The target was the PTS transporter subunit EIIB from Paenibacillus.

Target sequence: MNYDQLAKEILSRVGGIENVTSVVHCVTRLRFQLKDEGLAKTEELKNLSGVITVMQSGGQYQVVVGNEVPDVHKAITKIRKWSSDDEETLIPMTKKHPKETSSIVLLI

Starting nanobody, numbered sequentially along the chain: EVQLQASGGGLVQAGGSLRLSCAASRSIFEDNEVGWYRQAPGKQRELVASIFPGGKLHYPDSVKGRFAISRDNAENTVYLQMNSLKPEDTAVYYCNTHDNYGRNFWGQGTQVTVSS

Backbone model:
């Protein structure tokens, strides 16, 4: 399975990267927080190879991937890393890559 | 809160069959996703069967054609029929279901050992 391709296909159909506030995963599901769930193309997602189904529950938009979900989530975070998904204990060092300085001291 | 109890594991020869049961403490399976998972020592837990609301089934390729999940709502029970068992199927098997918020509820596991 090409996880990078599937990650791009999923992100496109949840309304694009800008529609995603956060994404985490459980054992089989990607769990998205979306700004506007109306932008998601749910039937297209259900028909993607590598997606078992889509469920909306508890204020989350959930894409069921199955056993490959850790690899798909990793591929998604390579495209865009959301700060709330960071499991590391690092002090927020800025995501570094401000296009402009954003009050973060880049010299650190 | 729901309680799940997996049972039916044991020792079986390669090529044999086993049927696992997962009983719920109350009626929960009809409207929720139910899954069977397995975990071998030193490996990640993996899904081996799912049944979704409306009856849609899913199996990974490693067990497709050999395993069958079914649901008996009158008995609050989900089954896993495992046929043509291989030593690679040796693992602790767990059942789970989700609530309306997508939270997982896991049963205690049952050991399946397939000897060559």
């Amino acid at each position: 399975m090409n996880y990078d391709q599937l990650a791009k296909e999923i992100l496109s159909r949840v309304g694009g990267i800008e529609n995603v506030t956060s994404v985490v995963h459980c054992v089989t599901r990607l769990r998205f927080q979306l700004k506007d769930e109306g932008l998601a193309k749910t039937e297209e997602l259900k028909n993607l190879s590598g997606v078992i189904t889509v469920m909306q529950s508890g204020g989350q938009y959930q894409v069921v991937v199955g056993n490959e979900v850790p690899d798909v989530h990793k591929a998604i975070t390579k495209i865009r890393k959301w700060s709330s998904d960071d499991e590391e204990t690092l002090i927020p060092m800025t995501k570094k890559h401000p296009k402009e300085t954003s009050s973060i001291v880049l010299l650190i | 809160e729901v309680q799940l109890q997996a049972s039916g594991g044991g020792l079986v020869q390669a090529g044999g069959s086993l049927r696992l049961s997962c009983a719920a403490s109350r009626s929960i399976f009809e409207d929720n996703e139910v899954g069977w998972y397995r975990q071998a020592p030193g490996k990640q837990r993996e899904l081996v069967a799912s049944i979704f609301p409306g009856g849609k089934l899913h199996y990974p390729d490693s067990v497709k054609g050999r395993f069958a999940i079914s649901r008996d709502n009158a008995e609050n029970t989900v089954y896993l029929q495992m046929n043509s068992l291989k030593p690679e199927d040796t693992a602790v098997y767990y059942c789970n279901t989700h609530d309306n918020y997508g939270r997982n509820f896991w049963g205690q596991g049952t050991q399946v050992t397939v000897s060559s």

All structures and outcomes here were computed, so they are plausible predictions that no experiment has checked.

The first design made Y101S in the binder's CDR3, where Tyr101 had hydrogen-bonded through its backbone to the target's Ser57. It scored level with the starting baseline and was not kept. In a shifted pose, the serine's backbone bonded to target Gln62, while binder His98 and Gly102 lost their bonds to target Arg29 and Ser57, respectively. The aromatic ring was apparently dispensable.

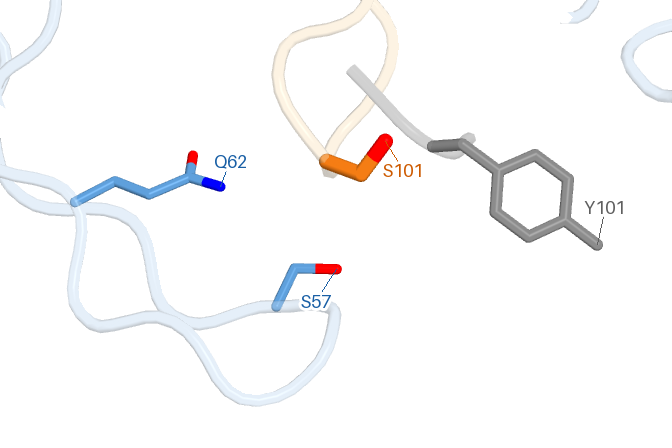
Y101S near target Ser57 and Gln62, with the old side chain gray, the new one orange and target residues blue. Throughout, dashed lines are the polar contacts of just the one model drawn; only those that persist from model to model count as bonds in the text.

The next design combined E33W in CDR1 with K56I and H58S in CDR2. Glu33 had formed a salt bridge with target Arg29, Lys56 had bonded to the backbone of target Ile52, and His58 had rested against that isoleucine. It scored far below the baseline, and the model could not place the binder reliably. Losing the charge pair may have mattered, but three contacts changed at once.

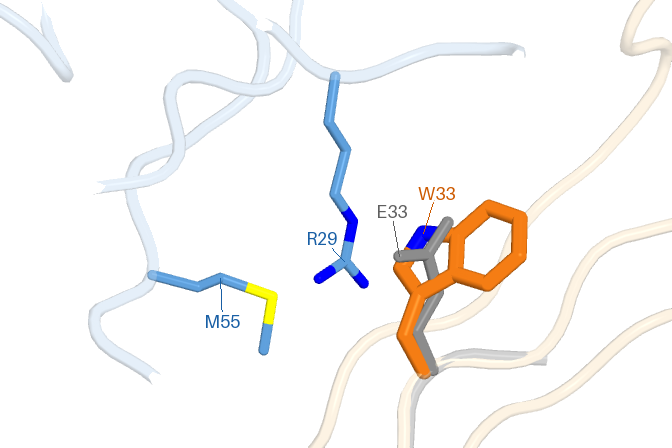
E33W beside target Arg29 and Met55, laid onto the earlier pose.

F52W in CDR2 came with D99T and G102Y in CDR3. Phe52 had lain against target Ile52, Thr53 and Val64, Asp99 had grazed target Ser57, and Gly102 had made backbone bonds to target Arg31 and Ser57. The result fell below the baseline, with no dependable binding geometry. Either larger ring could have crowded the interface.

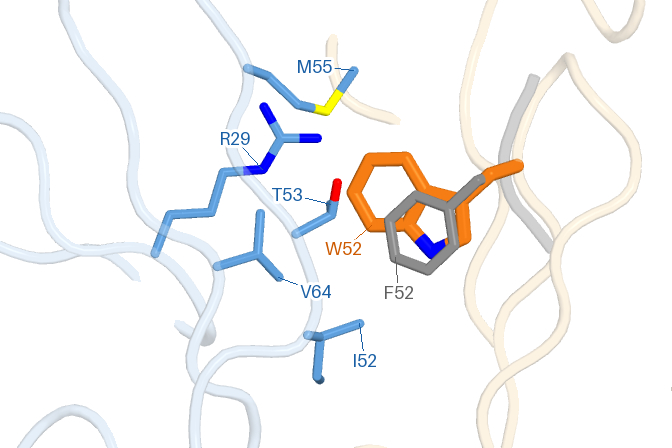
F52W among target Arg29, Ile52, Thr53, Met55 and Val64, laid onto the earlier pose.

H58Y alone changed the CDR2 histidine that leaned on target Ile52. This design scored below the baseline. Tyrosine kept the contact, and a shift in pose brought binder Phe52 and Pro53 against target Met55. The added packing did not explain the decline.

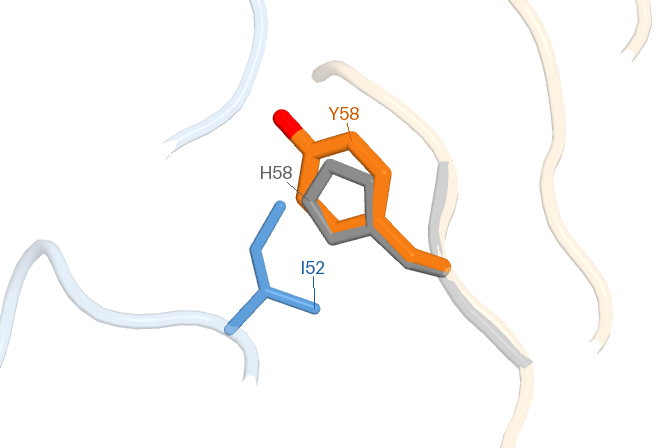
H58Y next to target Ile52.

H98R replaced a CDR3 histidine that both stacked against and hydrogen-bonded to target Arg29. It came in below the baseline, and its placement was uncertain. A positive charge so close to the target's Arg29 and Arg31 was probably repelled.

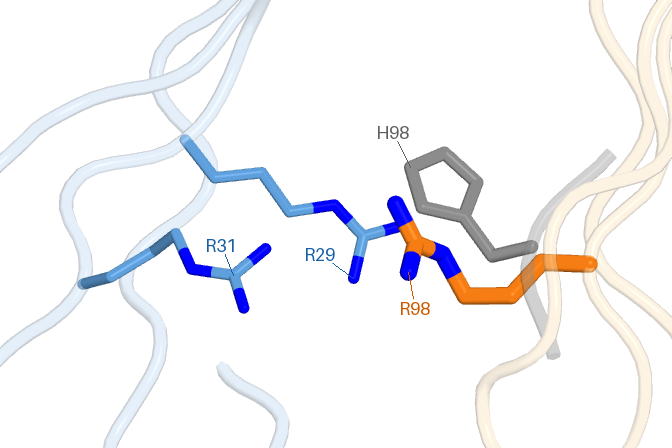
H98R with target Arg29 and Arg31.

N104S shortened a CDR3 residue that had only brushed target Arg31. The design scored about even with the baseline, which stayed in place. The pose moved, leaving serine in faint contact with target Glu100 and Leu106. Neither side chain seemed to contribute much.

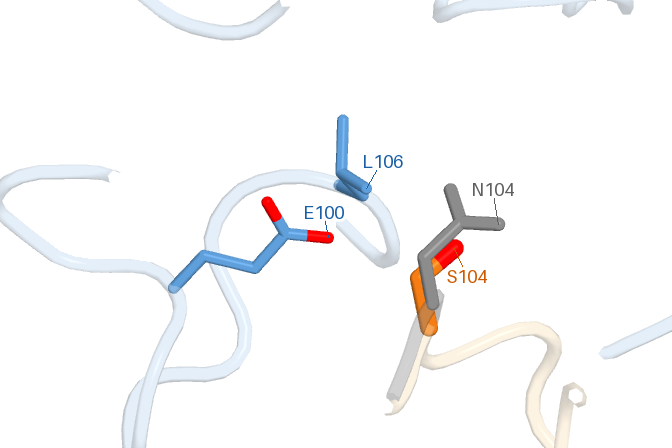
N104S near target Glu100 and Leu106.

K56L, D99Y and Y101Q were then made together. Lys56 had bonded to the backbone of target Ile52, while Asp99 had lightly touched target Ser57 and Tyr101 had made a backbone bond to it. This design scored far above the baseline and replaced it. In the new pose, Leu56 lay against target Thr53, Tyr99 had no consistent partner, and Gln101 only skimmed target Ser57. Binder His98 lost its bond to target Arg29, and binder Asn100 and Gly102 lost theirs to target Ser57. Nonpolar contact with the threonine's methyl group may have helped, though no single substitution could be credited.

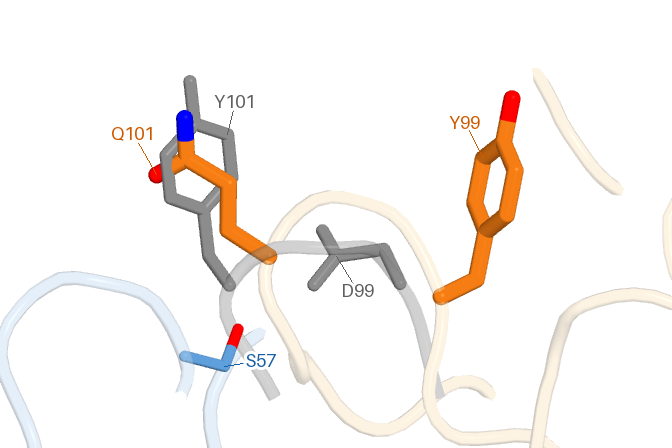
Y101Q and D99Y near target Ser57.

On that baseline, L56I was combined with G102L and F105L. Leu56 had contacted target Thr53, Gly102 had a backbone bond to target Arg31, and Phe105 in CDR3 had no regular target contact. The combination scored below the baseline. Ile56 and Leu102 kept only marginal contact with those partners, and Leu105 found none. Either weakened contact could have been responsible.

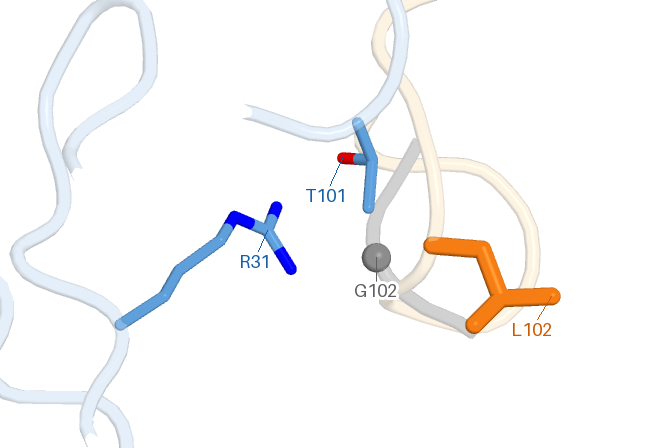
G102L beside target Arg31 and Thr101.

F105N put a small polar side chain in place of that unengaged ring. It scored above the baseline and was carried forward. Asn105 merely grazed target Leu106, but the pose changed: binder His98 regained its bond to target Arg29, and binder Gln101 bonded to target Ser57 and Gln62. Binder Tyr37 left target Thr28, and Gly102 gave up its bond to target Arg31. The benefit was probably indirect, arising from how CDR3 settled.

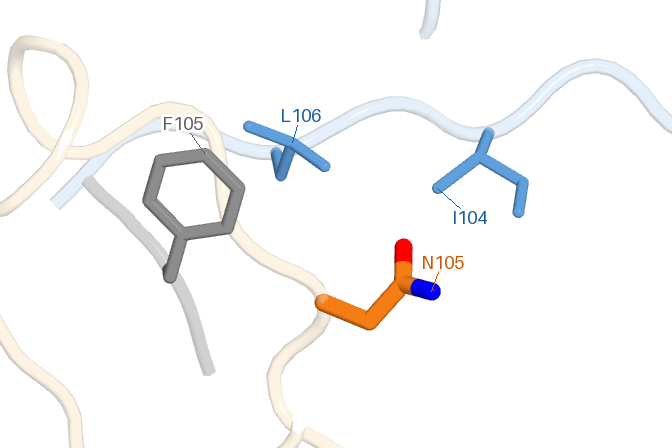
F105N near target Ile104 and Leu106.

L56A, G102S and N104S followed. In the new baseline, Leu56 met target Thr53, Gly102 shared a backbone-to-backbone bond with the target's terminal Ile108, and Asn104 brushed target Leu106. The design dropped far below the baseline. None of the replacements held a contact. Binder Phe52 picked up target Met55, but Gln101 lost its packing against target Ser57 and its bond to target Gln62. Alanine was probably too short to reach Thr53, although the serines could also have contributed.

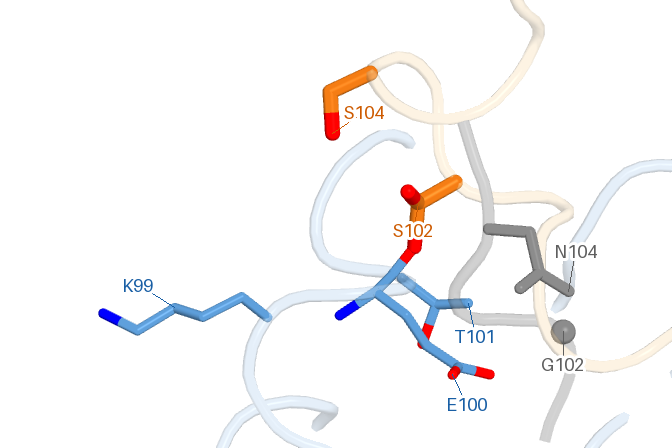
G102S and N104S near target Lys99, Glu100 and Thr101.

L56Y tested an aromatic ring in place of the leucine against target Thr53. It scored far below the baseline. Tyr56 had only a glancing contact with target Ile52, and binder Gln101 no longer bonded to target Gln62. The rigid ring apparently could not fit where leucine had.

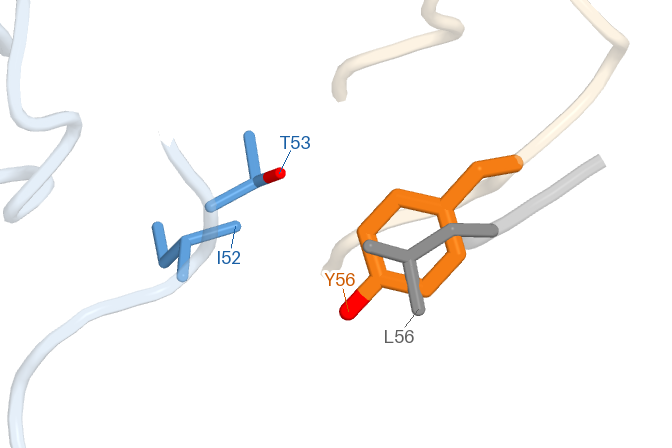
L56Y beside target Ile52 and Thr53.

R103G removed a CDR3 side chain that had just reached target Leu106. This left the design below the baseline. Gly103 had no lasting contact, the pose shifted, and binder Gln101 lost its interactions with target Ser57 and Gln62. A second glycine beside Gly102 may have made the loop too flexible.

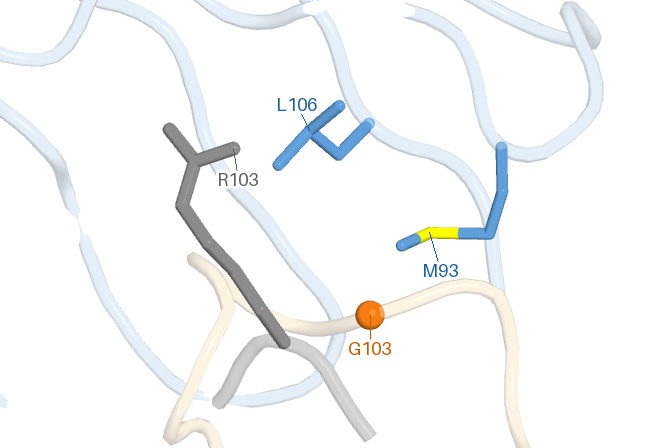
R103G near target Met93 and Leu106.

L56N swapped the leucine on target Thr53 for a polar residue of similar size. The design scored far below the baseline. Asn56 did not engage the target, and binder Gln101 came away from target Ser57 and Gln62. Together with the tyrosine result, this suggested that the position needed both leucine's shape and its nonpolar character.

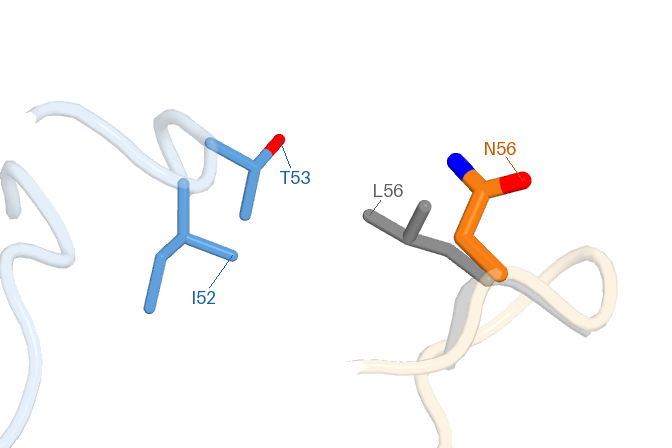
L56N with target Ile52 and Thr53.

G102W, R103Y and N105W introduced three rings into CDR3. Gly102 had bonded to the backbone of target Ile108, and Arg103 and Asn105 had lightly touched target Leu106. The result landed far below the baseline. In an altered pose, Trp102 lay against target Gln60, Tyr103 grazed target Ile91 and Lys96, and Trp105 had no stable partner. Binder Gln101 lost its bond to target Gln62. The combined bulk probably displaced the loop.

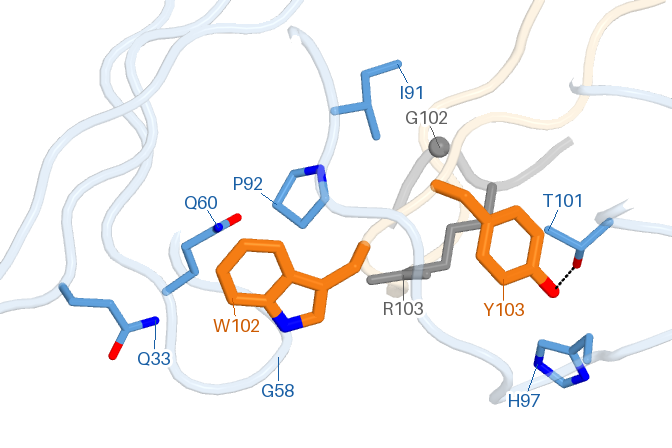
G102W and R103Y among target Gln33, Gly58, Gln60, Ile91, Pro92, His97 and Thr101.

H58Y was tried on the current baseline, where His58 still rested on target Ile52. It scored far below that baseline. Tyrosine again kept the local contact, but binder His98 lost its bond to target Arg29 and binder Gln101 separated from target Ser57. Both attempts suggested that the larger ring changed how the rest of the binder sat.

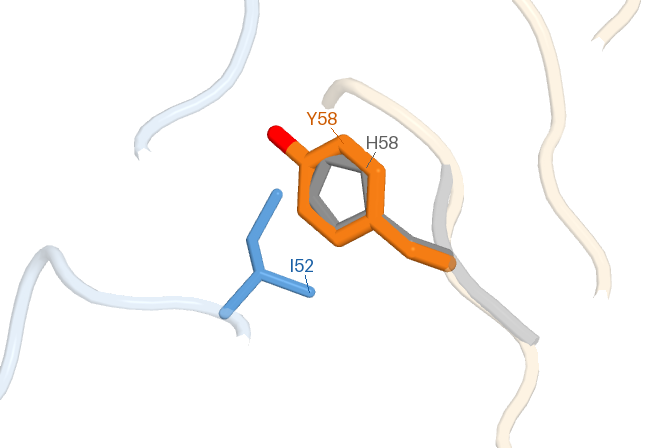
H58Y against target Ile52.

F52Y was combined with G102S and R103Y. Phe52 had covered target Ile52, Thr53 and Val64, Gly102 had bonded to target Ile108, and Arg103 had brushed target Leu106. This design finished far below the baseline. Tyr52 kept all three contacts, Ser102 only skimmed target Ile108, and Tyr103 lightly touched target Arg29, Arg31 and Ile108. Binder Gln101 lost its packing against target Ser57 and its bond to target Gln62. The disruption seemed to lie in CDR3, though a hydroxyl on the largely nonpolar patch could also have hurt.

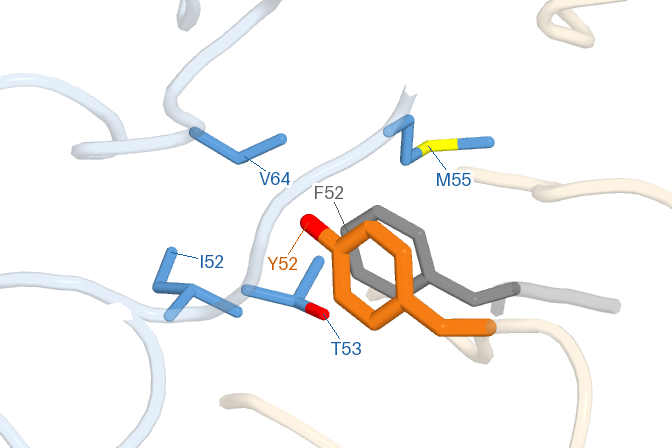
F52Y among target Ile52, Thr53, Met55 and Val64.

H98Q replaced the histidine that bonded to target Arg29 and nestled against both it and target Ile108. It scored far below the baseline. Gln98 still lay against Arg29, but the bond and the Ile108 contact disappeared, as did binder Gln101's hold on target Ser57 and Gln62. Since arginine had also fared poorly here, the compact ring probably offered a geometry that flexible side chains could not match.

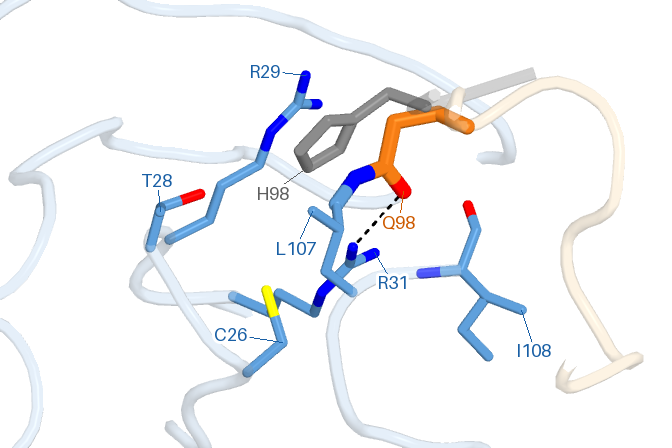
H98Q among target Cys26, Thr28, Arg29, Arg31, Leu107 and Ile108.

T97I, G102H and N104R changed three CDR3 positions. Thr97 had grazed target Ile108, Gly102 had bonded to its backbone, and Asn104 had brushed target Leu106. The design scored far below the baseline. The pose shifted, leaving Ile97 without a partner, His102 faintly touching target Ser102, and Arg104 just reaching target Glu100 and Ser103. Binder His98 gained a bond to target Arg31, but Gln101 lost target Ser57 and Gln62. Glycine may have allowed a backbone shape that other residues resisted, although it was never replaced alone.

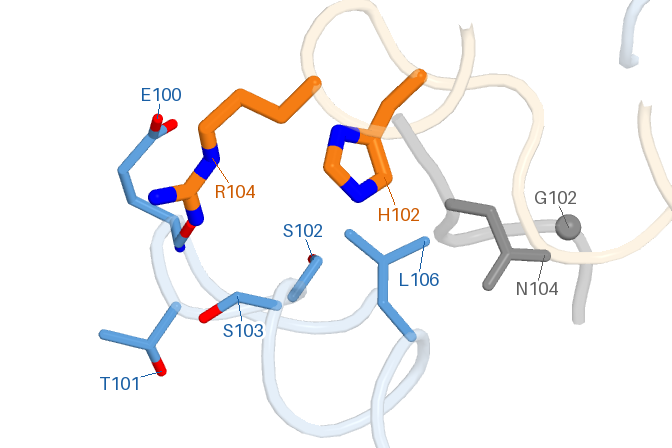
G102H and N104R near target Glu100, Thr101, Ser102, Ser103 and Leu106.

The best design carried K56L, D99Y, Y101Q and F105N. It scored far above the start, and its interface was predicted with confidence.

Final sequence: EVQLQASGGGLVQAGGSLRLSCAASRSIFEDNEVGWYRQAPGKQRELVASIFPGGLLHYPDSVKGRFAISRDNAENTVYLQMNSLKPEDTAVYYCNTHYNQGRNNWGQGTQVTVSS

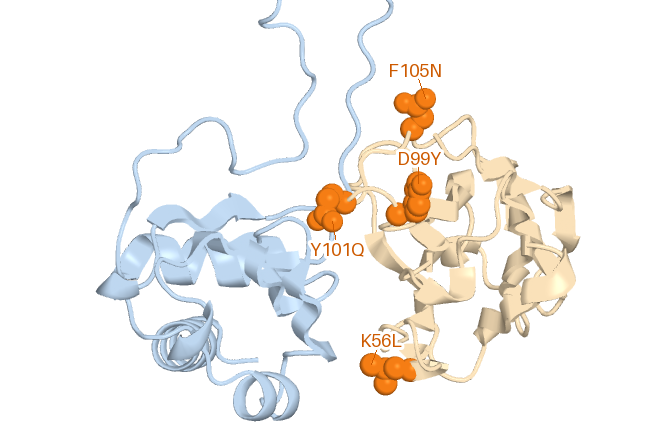
The final complex, with the target pale blue, the binder pale orange and the changed side chains as orange spheres.

The predictions favored a binder that covered the target's Ile52, Thr53 and Val64 with Phe52, flanked by a nonpolar Leu56 and a compact His58. Target Arg29 was met by the negative charge of binder Glu33 and the hydrogen-bonding ring of binder His98. In CDR3, the amide of Gln101 bonded to target Ser57 and Gln62 and its backbone to target Arg31, while Gly102 paired with the backbone of target Ile108. Binder Asn96, His98 and Trp106 also surrounded that terminal residue. From the framework, Tyr37 and Trp106 supplied rings against target Val27, and Leu47 contacted target Thr28 and made a backbone bond to target Asn67. Small, polar asparagine was preferred to phenylalanine at binder position 105.

In the binder, the predictions disfavored tyrosine or asparagine at 56, tyrosine at 58, arginine or glutamine at 98, and glycine at 103. Every design that replaced Gly102 also scored lower, though always with other substitutions. Above all, they favored leaving Gln101 seated against target Ser57 and Gln62, since every decline from the best design came with the loss of at least one of those interactions.